# Changing a minibinder against ferritin

The target was ferritin from Eubacteriaceae.

Target sequence: MKKEISALLNEQITKEFYSAYLYLAISAYYQEAGLTGFASWYEVQAKEEEEHAMKIYGYLHDNGETVELGALDAPKVSFSDFVEPVKAALEHEEYITDAINNIVAAAIKANDYRTVSFLQWFVDEQAEEETNANDMLQAVEFVQDDKAALFSLNKSVGKRND

Starting binder: RRDDRGEFRKILRMARRMLRKYRRAIRRVYRRFGGFSPRERKRAIRRNKSVTFLKALFDFFADLLRQRLRNNGGFDSDVLDRMLADLRSQ

In silico complex, binder last:
């Protein structure tokens, strides 16, 4: 594996752990507000992002590469309404999609087709993550001015987290 | 009352959108597990996060639609029944 590709994969591990921290912060925000369904949904997302980081971590080890973990910034936790955290989640998923696509492009340029094949899972996962984030945003925006509907939506999405 | 038709159309549009995405997600999972038994493919569909999430969103908008139809002087189930039939044909 070329050093450039190994470095990008290492940076991605840190980005995936940051995703977990961001979703945990969003979960905590909704929990404080009593929206336990949204809180539970984002707690599950946080756990999934840790698994994404570990998948890259395992890939580096399996290819004899050194793992180098970076520092994590504190996630933004100051939201002014119940739509802002969902907007932040969508923007973050778009950022991760761009980061994954950049690694794929670098791997193709380097003829590192094993890494291209490995990253296909992440490419497919990001399409799903962006779709889910956008659908959540549209649903929350639709009900943002109707507390009863917002609470019903909260209950509905919370049923997923068993 | 005057915006009831507009609100109904908006809810219906969201419900139809979620149903289309739900059906698409099911087909995607089904193809991804093409080498597995029918029982394994059905289990994979039931456990897929997008499938379960989109079902939750559809159920929410369908219930909201039902509530608004009831508030408009009665329940018209024909649209909802067709949407549910489309869902069951998956």
């Amino acid at each position: 594996m070329k050093k450039e590709i190994s470095a990008l994969l290492n940076e991605q591990i840190t980005k995936e752990f940051y995703s977990a921290y961001l979703y945990l912060a969003i979960s905590a925000y909704y929990q404080e507000a009593g929206l336990t369904g949204f809180a539970s949904w984002y707690e599950v997302q946080a756990k999934e992002e840790e698994e994404h980081a570990m998948k890259i971590y395992g890939y580096l080890h399996d290819n004899g590469e050194t793992v180098e973990l970076g520092a994590l910034d504190a996630p933004k936790v100051s939201f002014s309404d119940f739509v802002e955290p969902v907007k932040a989640a969508l923007e973050h998923e778009e950022y991760i999609t761009d980061a994954i696509n950049n690694i794929v492009a670098a791997a193709i340029k380097a003829n590192d087709y094993r890494t291209v094949s490995f990253l296909q899972w992440f490419v497919d996962e990001q399409a799903e993550e962006e779709t889910n984030a956008n659908d959540m945003l549209q649903a929350v925006e639709f009900v943002q001015d109707d507390k009863a509907a917002l609470f019903s939506l909260n209950k509905s999405v919370g049923k997923r987290n068993d | 009352r005057r915006d009831d038709r507009g609100e109904f159309r908006k809810i219906l549009r969201m419900a139809r959108r979620m149903l289309r995405k739900y059906r698409r997600a099911i087909r995607r999972v089904y193809r991804r597990f093409g080498g597995f038994s029918p029982r394994e493919r059905k289990r994979a569909i039931r456990r897929n996060k997008s499938v379960t999430f989109l079902k939750a969103l559809f159920d929410f908008f369908a219930d909201l639609l039902r509530q608004r139809l009831r508030n408009n002087g009665g329940f018209d189930s024909d649209v909802l029944d067709r949407m549910l039939a489309d869902l069951r044909s998956q």

All structures and binding outcomes here came from computer prediction, with nothing measured experimentally.

## R to Y at position 32, K to Y at position 49

Binder R32, in helix 1, grazed target D124, while K49, in helix 3, formed salt bridges with target E48, E125 and E129. Predicted affinity was lower than for the starting design, which remained the incumbent. Y32 found no steady partner, and Y49 lay against target V44, E48 and R160. Removing a positive charge from an acidic cluster was the likely cost, though neither change was tested alone.

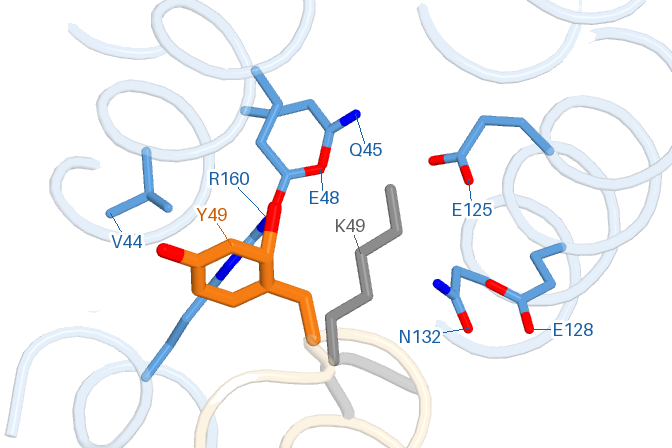
K to Y at position 49 near target V44, E48, E125 and R160, with the old side chain gray, the new one orange and target residues blue. Dashes in these pictures mark polar contacts in a single prediction; the description keeps to bonds found in a majority of the models.

## R to K at position 47, L to Q at position 54

Binder R47, in helix 2, had no steady target contact, and L54, in helix 3, brushed target D135. Computed binding held level, so neither change was kept. K47 remained unengaged, while Q54 hydrogen-bonded to target N132 and D135. An amide suited these polar neighbours but brought no net gain here.

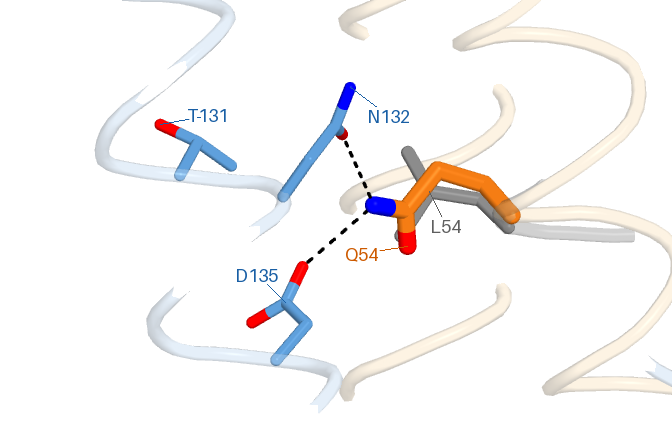
L to Q at position 54, beside target T131, N132 and D135.

## R to K at position 47, L to P at position 64

Binder R47 had no regular partner, and L64, in helix 3, lightly touched target F142. The candidate ranked far worse, and its placement on the target was uncertain. Since K47 had been tolerated before, proline was the likely cause: lacking a backbone NH, it tends to break helices.

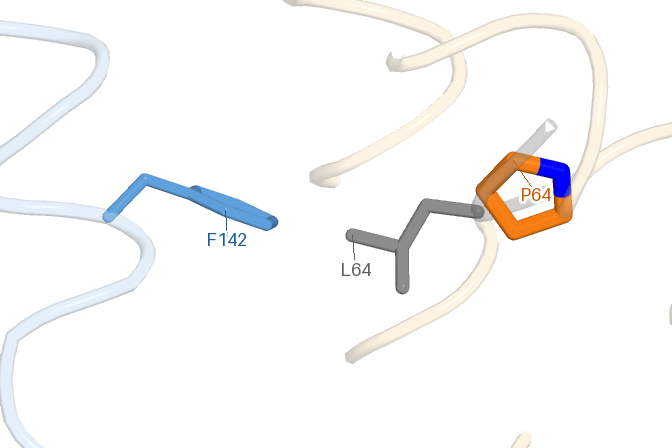
L to P at position 64, near target F142.

## K to D at position 10, R to L at position 17

In binder helix 1, K10 rested on target F142 and R17 hydrogen-bonded to target Q138. The prediction hardly moved, and the incumbent stayed. D10 still met F142. L17 only skimmed Q138, but binder K21 picked up a hydrogen bond to it, perhaps compensating.

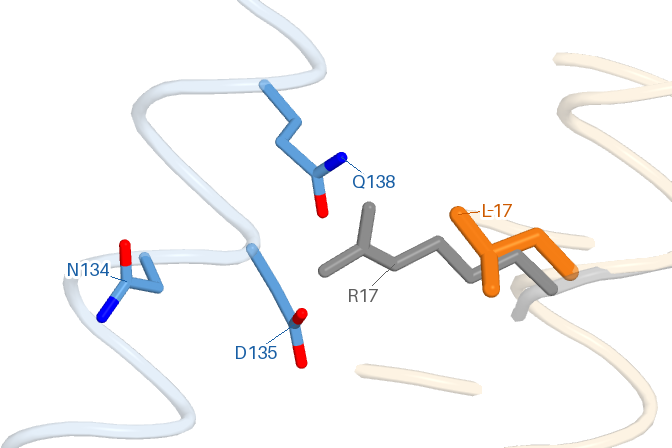
R to L at position 17, near target N134, D135 and Q138.

## M to F at position 18, A to I at position 56

Binder M18, in helix 1, lay against target D135, and the backbone of A56, in helix 3, hydrogen-bonded to target S156. This candidate came out ahead in the prediction and became the incumbent. F18 kept the D135 contact, I56 packed against S156, and binder N48 gained a hydrogen bond to target E128. Bulkier hydrophobic side chains may have filled the interface better, but their separate contributions were unknown.

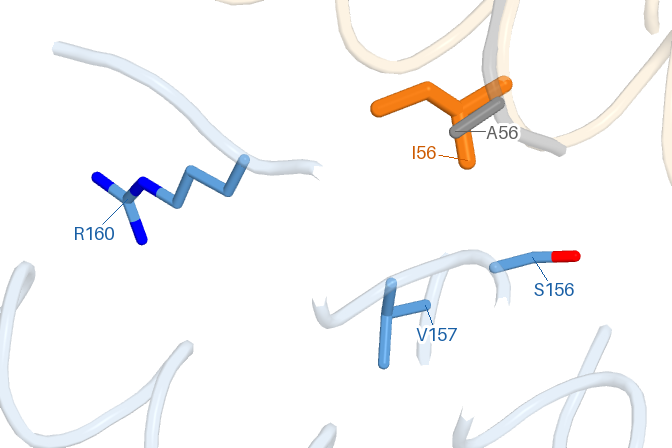
A to I at position 56, beside target S156, V157 and R160.

## S to T at position 50, D to E at position 59

In binder helix 3, S50 hydrogen-bonded to target N132, while D59 had no lasting partner. Predicted affinity was about the same, and both changes were dropped. T50 retained a hydroxyl and bonded to target E128 as well as N132, but binder N48 lost its E128 bond, a possible trade-off. E59 stayed unengaged.

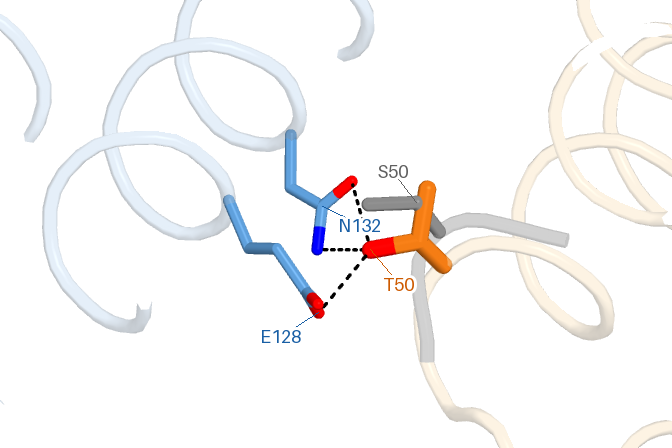
S to T at position 50, with target E128 and N132.

## R to L at position 17, R to N at position 47

Binder R17 hydrogen-bonded to target Q138, whereas R47 made no steady contact. The candidate tied with the incumbent in the prediction and was set aside. N47 found no partner, and binder K21 again bonded to Q138 as L17 largely let go, suggesting that R17 was dispensable.

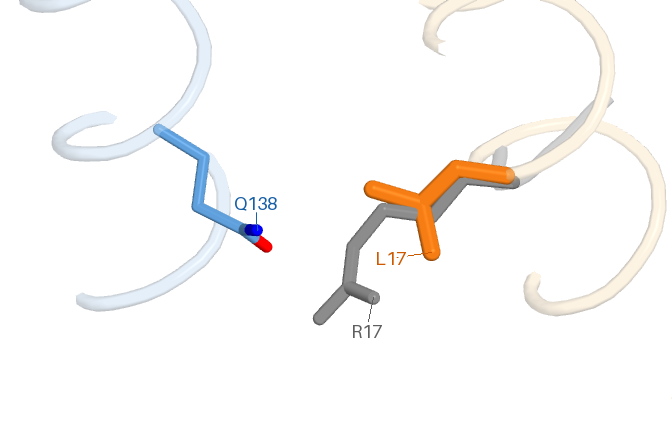
R to L at position 17, next to target Q138.

## R to K at position 32, F to I at position 60

In the incumbent, binder R32 formed a salt bridge with target D124, and F60, in helix 3, nestled among target V143, S152, L153 and S156. Computed binding went down. K32 had no steady partner, and I60 no longer reached V143. Isoleucine may have been too short for this partly hydrophobic patch, although the lost salt bridge could also have mattered.

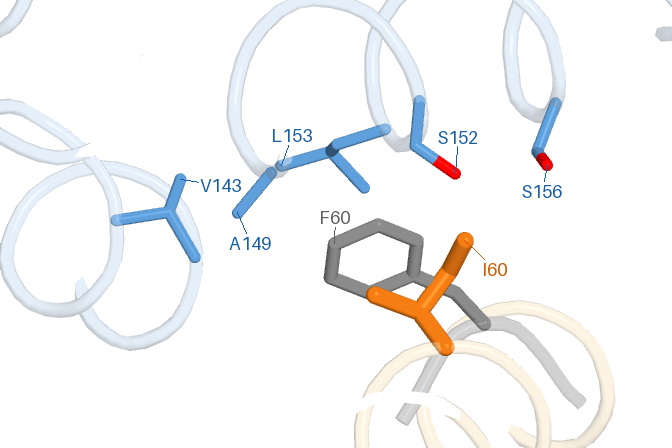
F to I at position 60, among target V143, A149, S152, L153 and S156.

## S to T at position 50, R to A at position 82

Binder S50 hydrogen-bonded to target N132, and R82, in helix 4, had no steady contact. The ranking was essentially unchanged, so the incumbent stood. T50 again bonded to target E128 and N132, while A82 stayed uninvolved. The extra hydrogen bond was apparently not enough.

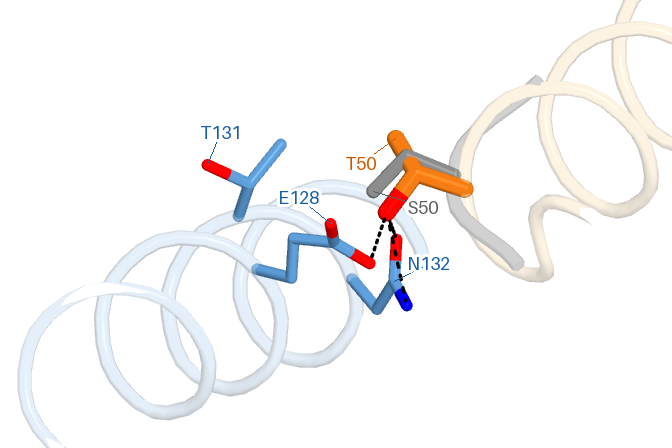
S to T at position 50, near target E128, T131 and N132.

## R to E at position 17, F to P at position 53

Binder R17 bonded to target Q138, while F53, in helix 3, spanned target W41, N132, D135 and M136. Predicted affinity was much lower. E17 lost its partner, P53 touched only W41 and N132, and binder N48, K49 and S50 each lost a polar contact. Proline probably both removed a broad packing surface and distorted the helix, though the charge reversal at position 17 may have contributed.

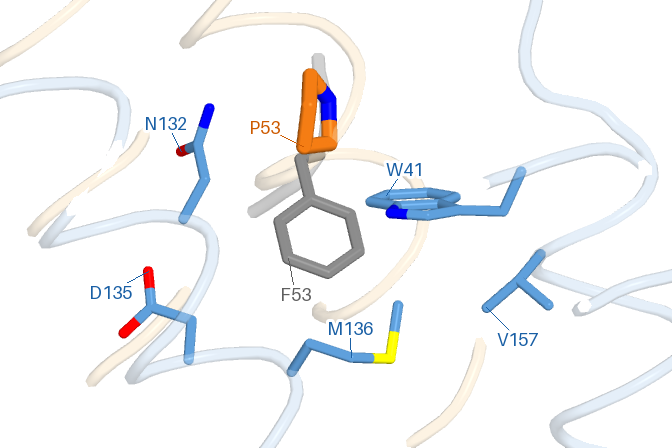
F to P at position 53, facing target W41, N132, D135, M136 and V157.

## K to Q at position 10, I to L at position 56

Binder K10 leaned on target F142, and I56 on target S156. Computed binding stayed about even, and neither change was retained. Q10 preserved the F142 contact, which evidently needed no particular charge. L56 only brushed target S156 and K159, so snug packing there seemed inessential.

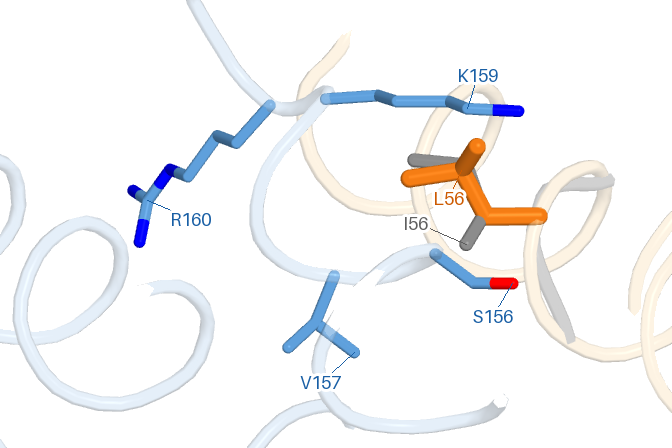
I to L at position 56, near target S156, V157, K159 and R160.

## L to H at position 57, F to L at position 60

In binder helix 3, L57 sat against target D135, and F60 covered target V143, S152, L153 and S156. The candidate fell far behind in the prediction, with no reliable binding arrangement. Contacts could not explain the loss, but a polar ring and a smaller side chain plausibly weakened the helix's hydrophobic face.

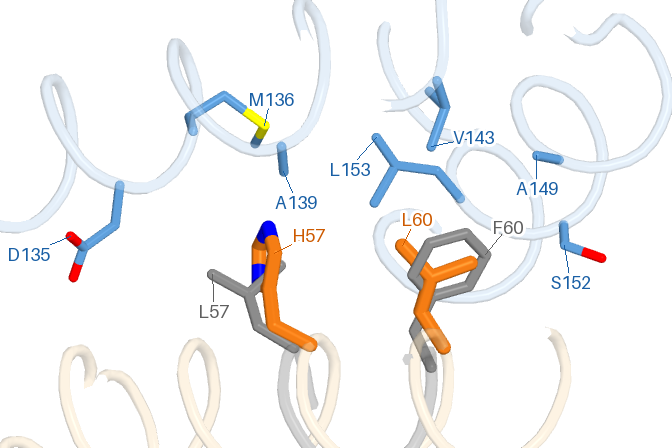
L to H at position 57 and F to L at position 60, near target D135, A139, V143 and L153.

## F to P at position 53, L to A at position 64

Binder F53 lay across target W41, N132, D135 and M136, while L64 grazed target F142 and A149. Computed binding dropped steeply, and no trustworthy pose emerged. This echoed the earlier proline at position 53, although shortening L64 may have added to the damage.

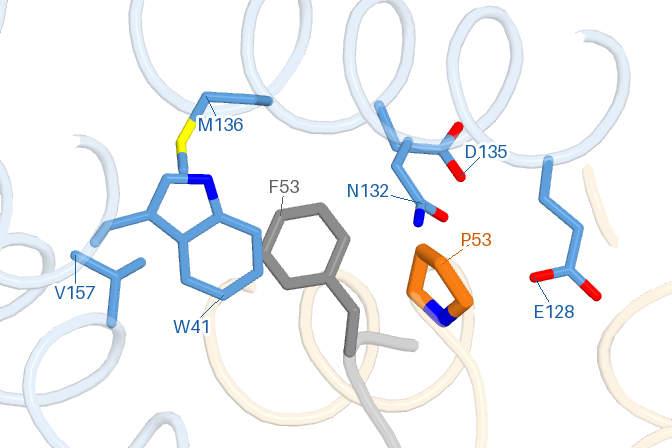
F to P at position 53, laid onto the incumbent's pose near target W41, N132, D135 and M136.

## K to R at position 49, F to W at position 60

Binder K49 paired with target E48, E125 and E129, close to the like-charged target R160. Binder F60 occupied the patch around target V143 and L153. The candidate ranked much worse. R49 hydrogen-bonded to target Q45 but kept only the E48 salt bridge. W60 retained most of the patch and hydrogen-bonded to target S152. Lost charge pairing or an oversized ring could have been responsible.

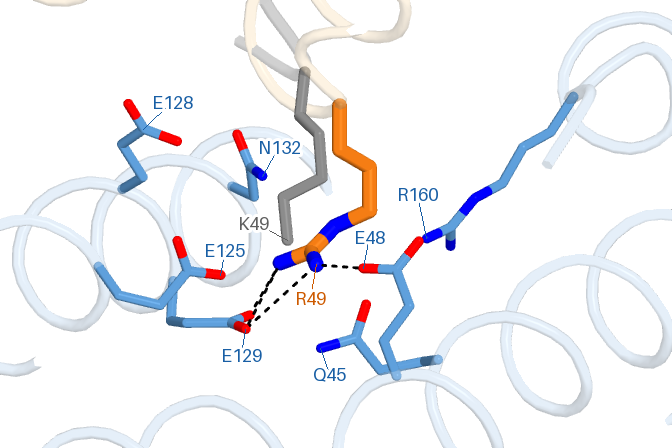
K to R at position 49, near target Q45, E48, E125, E129 and R160.

## I to L at position 11, L to V at position 57

Binder I11, in helix 1, packed against target F142, and L57 against target D135. Predicted affinity was lower. L11 kept its contact, but V57 left D135 and only skimmed target A139, while binder F53 lost its packing against target N132. Valine, shorter and less suited to helices, was the likelier cause.

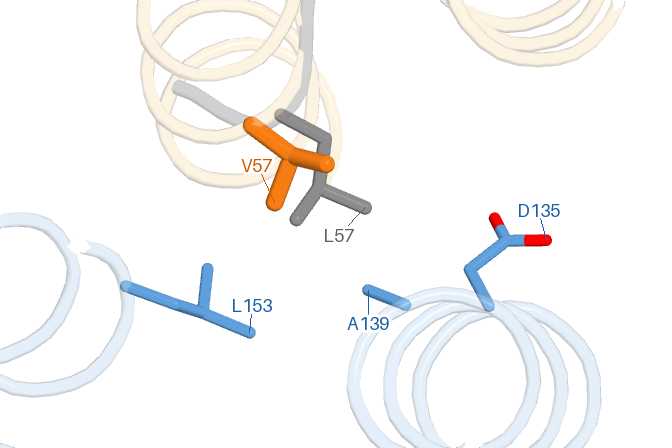
L to V at position 57, near target D135, A139 and L153.

## R to K at position 32, K to R at position 42

Binder R32 paired with target D124, and K42, in helix 2, had no steady partner. The prediction showed no real difference, and the incumbent stayed. Neither new side chain engaged the target. The D124 salt bridge thus seemed expendable, pointing to isoleucine at position 60 as the cause of the earlier decline with K32.

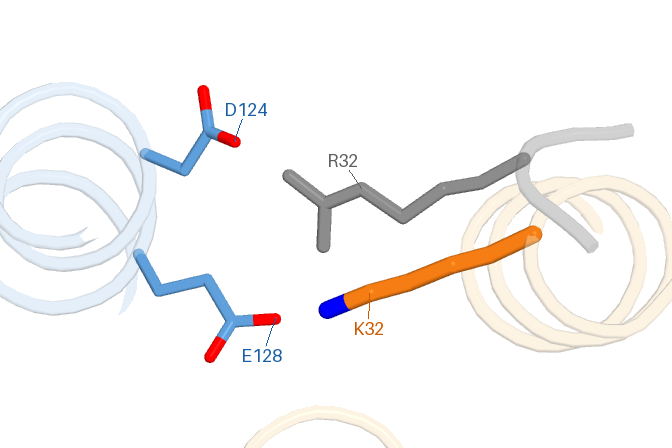
R to K at position 32, near target D124 and E128.

## S to T at position 50, L to Q at position 54

Binder S50 hydrogen-bonded to target N132, and L54 made slight contact with target D135. Computed binding went up, making this candidate the incumbent. T50 kept the N132 bond, Q54 hydrogen-bonded to D135, and binder R32 gained a salt bridge with target E128. Each change had been neutral in other pairings, so the gain may have required both on this polar surface, or depended on the changes already carried forward.

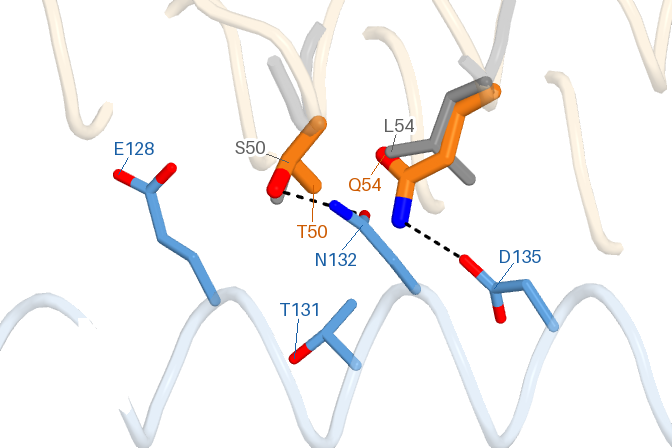
S to T at position 50 and L to Q at position 54, beside target E128, T131, N132 and D135.

## F to D at position 53, L to T at position 57

Binder F53 now reached target V157 as well as W41, N132, D135 and M136, while L57 rested on D135. Predicted affinity was far lower, and the binder could not be placed with confidence. Two smaller polar side chains probably stripped away hydrophobic packing, and D53 may also have repelled target D135.

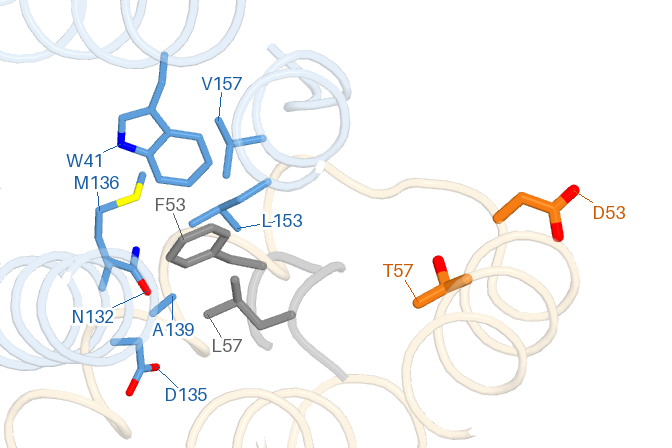
F to D at position 53 and L to T at position 57, laid onto the incumbent's pose near target W41, D135, M136 and A139.

## The resulting design

The best design carried M to F at position 18, S to T at position 50, L to Q at position 54 and A to I at position 56. It ranked better than the start, with a confidently predicted interface.

Final binder: RRDDRGEFRKILRMARRFLRKYRRAIRRVYRRFGGFSPRERKRAIRRNKTVTFQKILFDFFADLLRQRLRNNGGFDSDVLDRMLADLRSQ

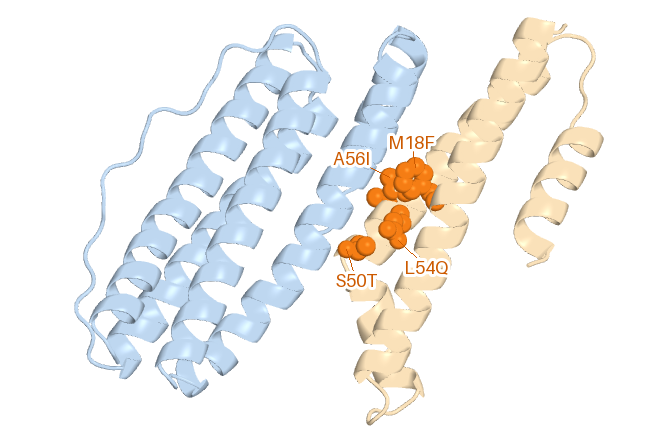
The final complex, with the target pale blue, the binder pale orange and side chains differing from the start as orange spheres.

## What this target wanted

The predictions favored an unbroken binder helix 3 with a hydrophobic face: F53 against target W41 and M136, L57 against D135, and F60 against V143 and L153. Binder F61, I11 and M14 covered target F142, though F61 and M14 were never varied. Bulkier residues at positions 18 and 56 were favored as a pair.

Around this core, the predictions favored lysine at position 49, facing target E48 and E125, and threonine and glutamine together at positions 50 and 54, bonding to target N132 and D135. Binder positions 10, 17 and 47 tolerated substitution.

Judging from paired changes, the things to avoid were proline in helix 3, smaller or polar residues at positions 53 and 57, and replacement of K49 or F60. An added hydrogen bond did not by itself ensure higher predicted affinity.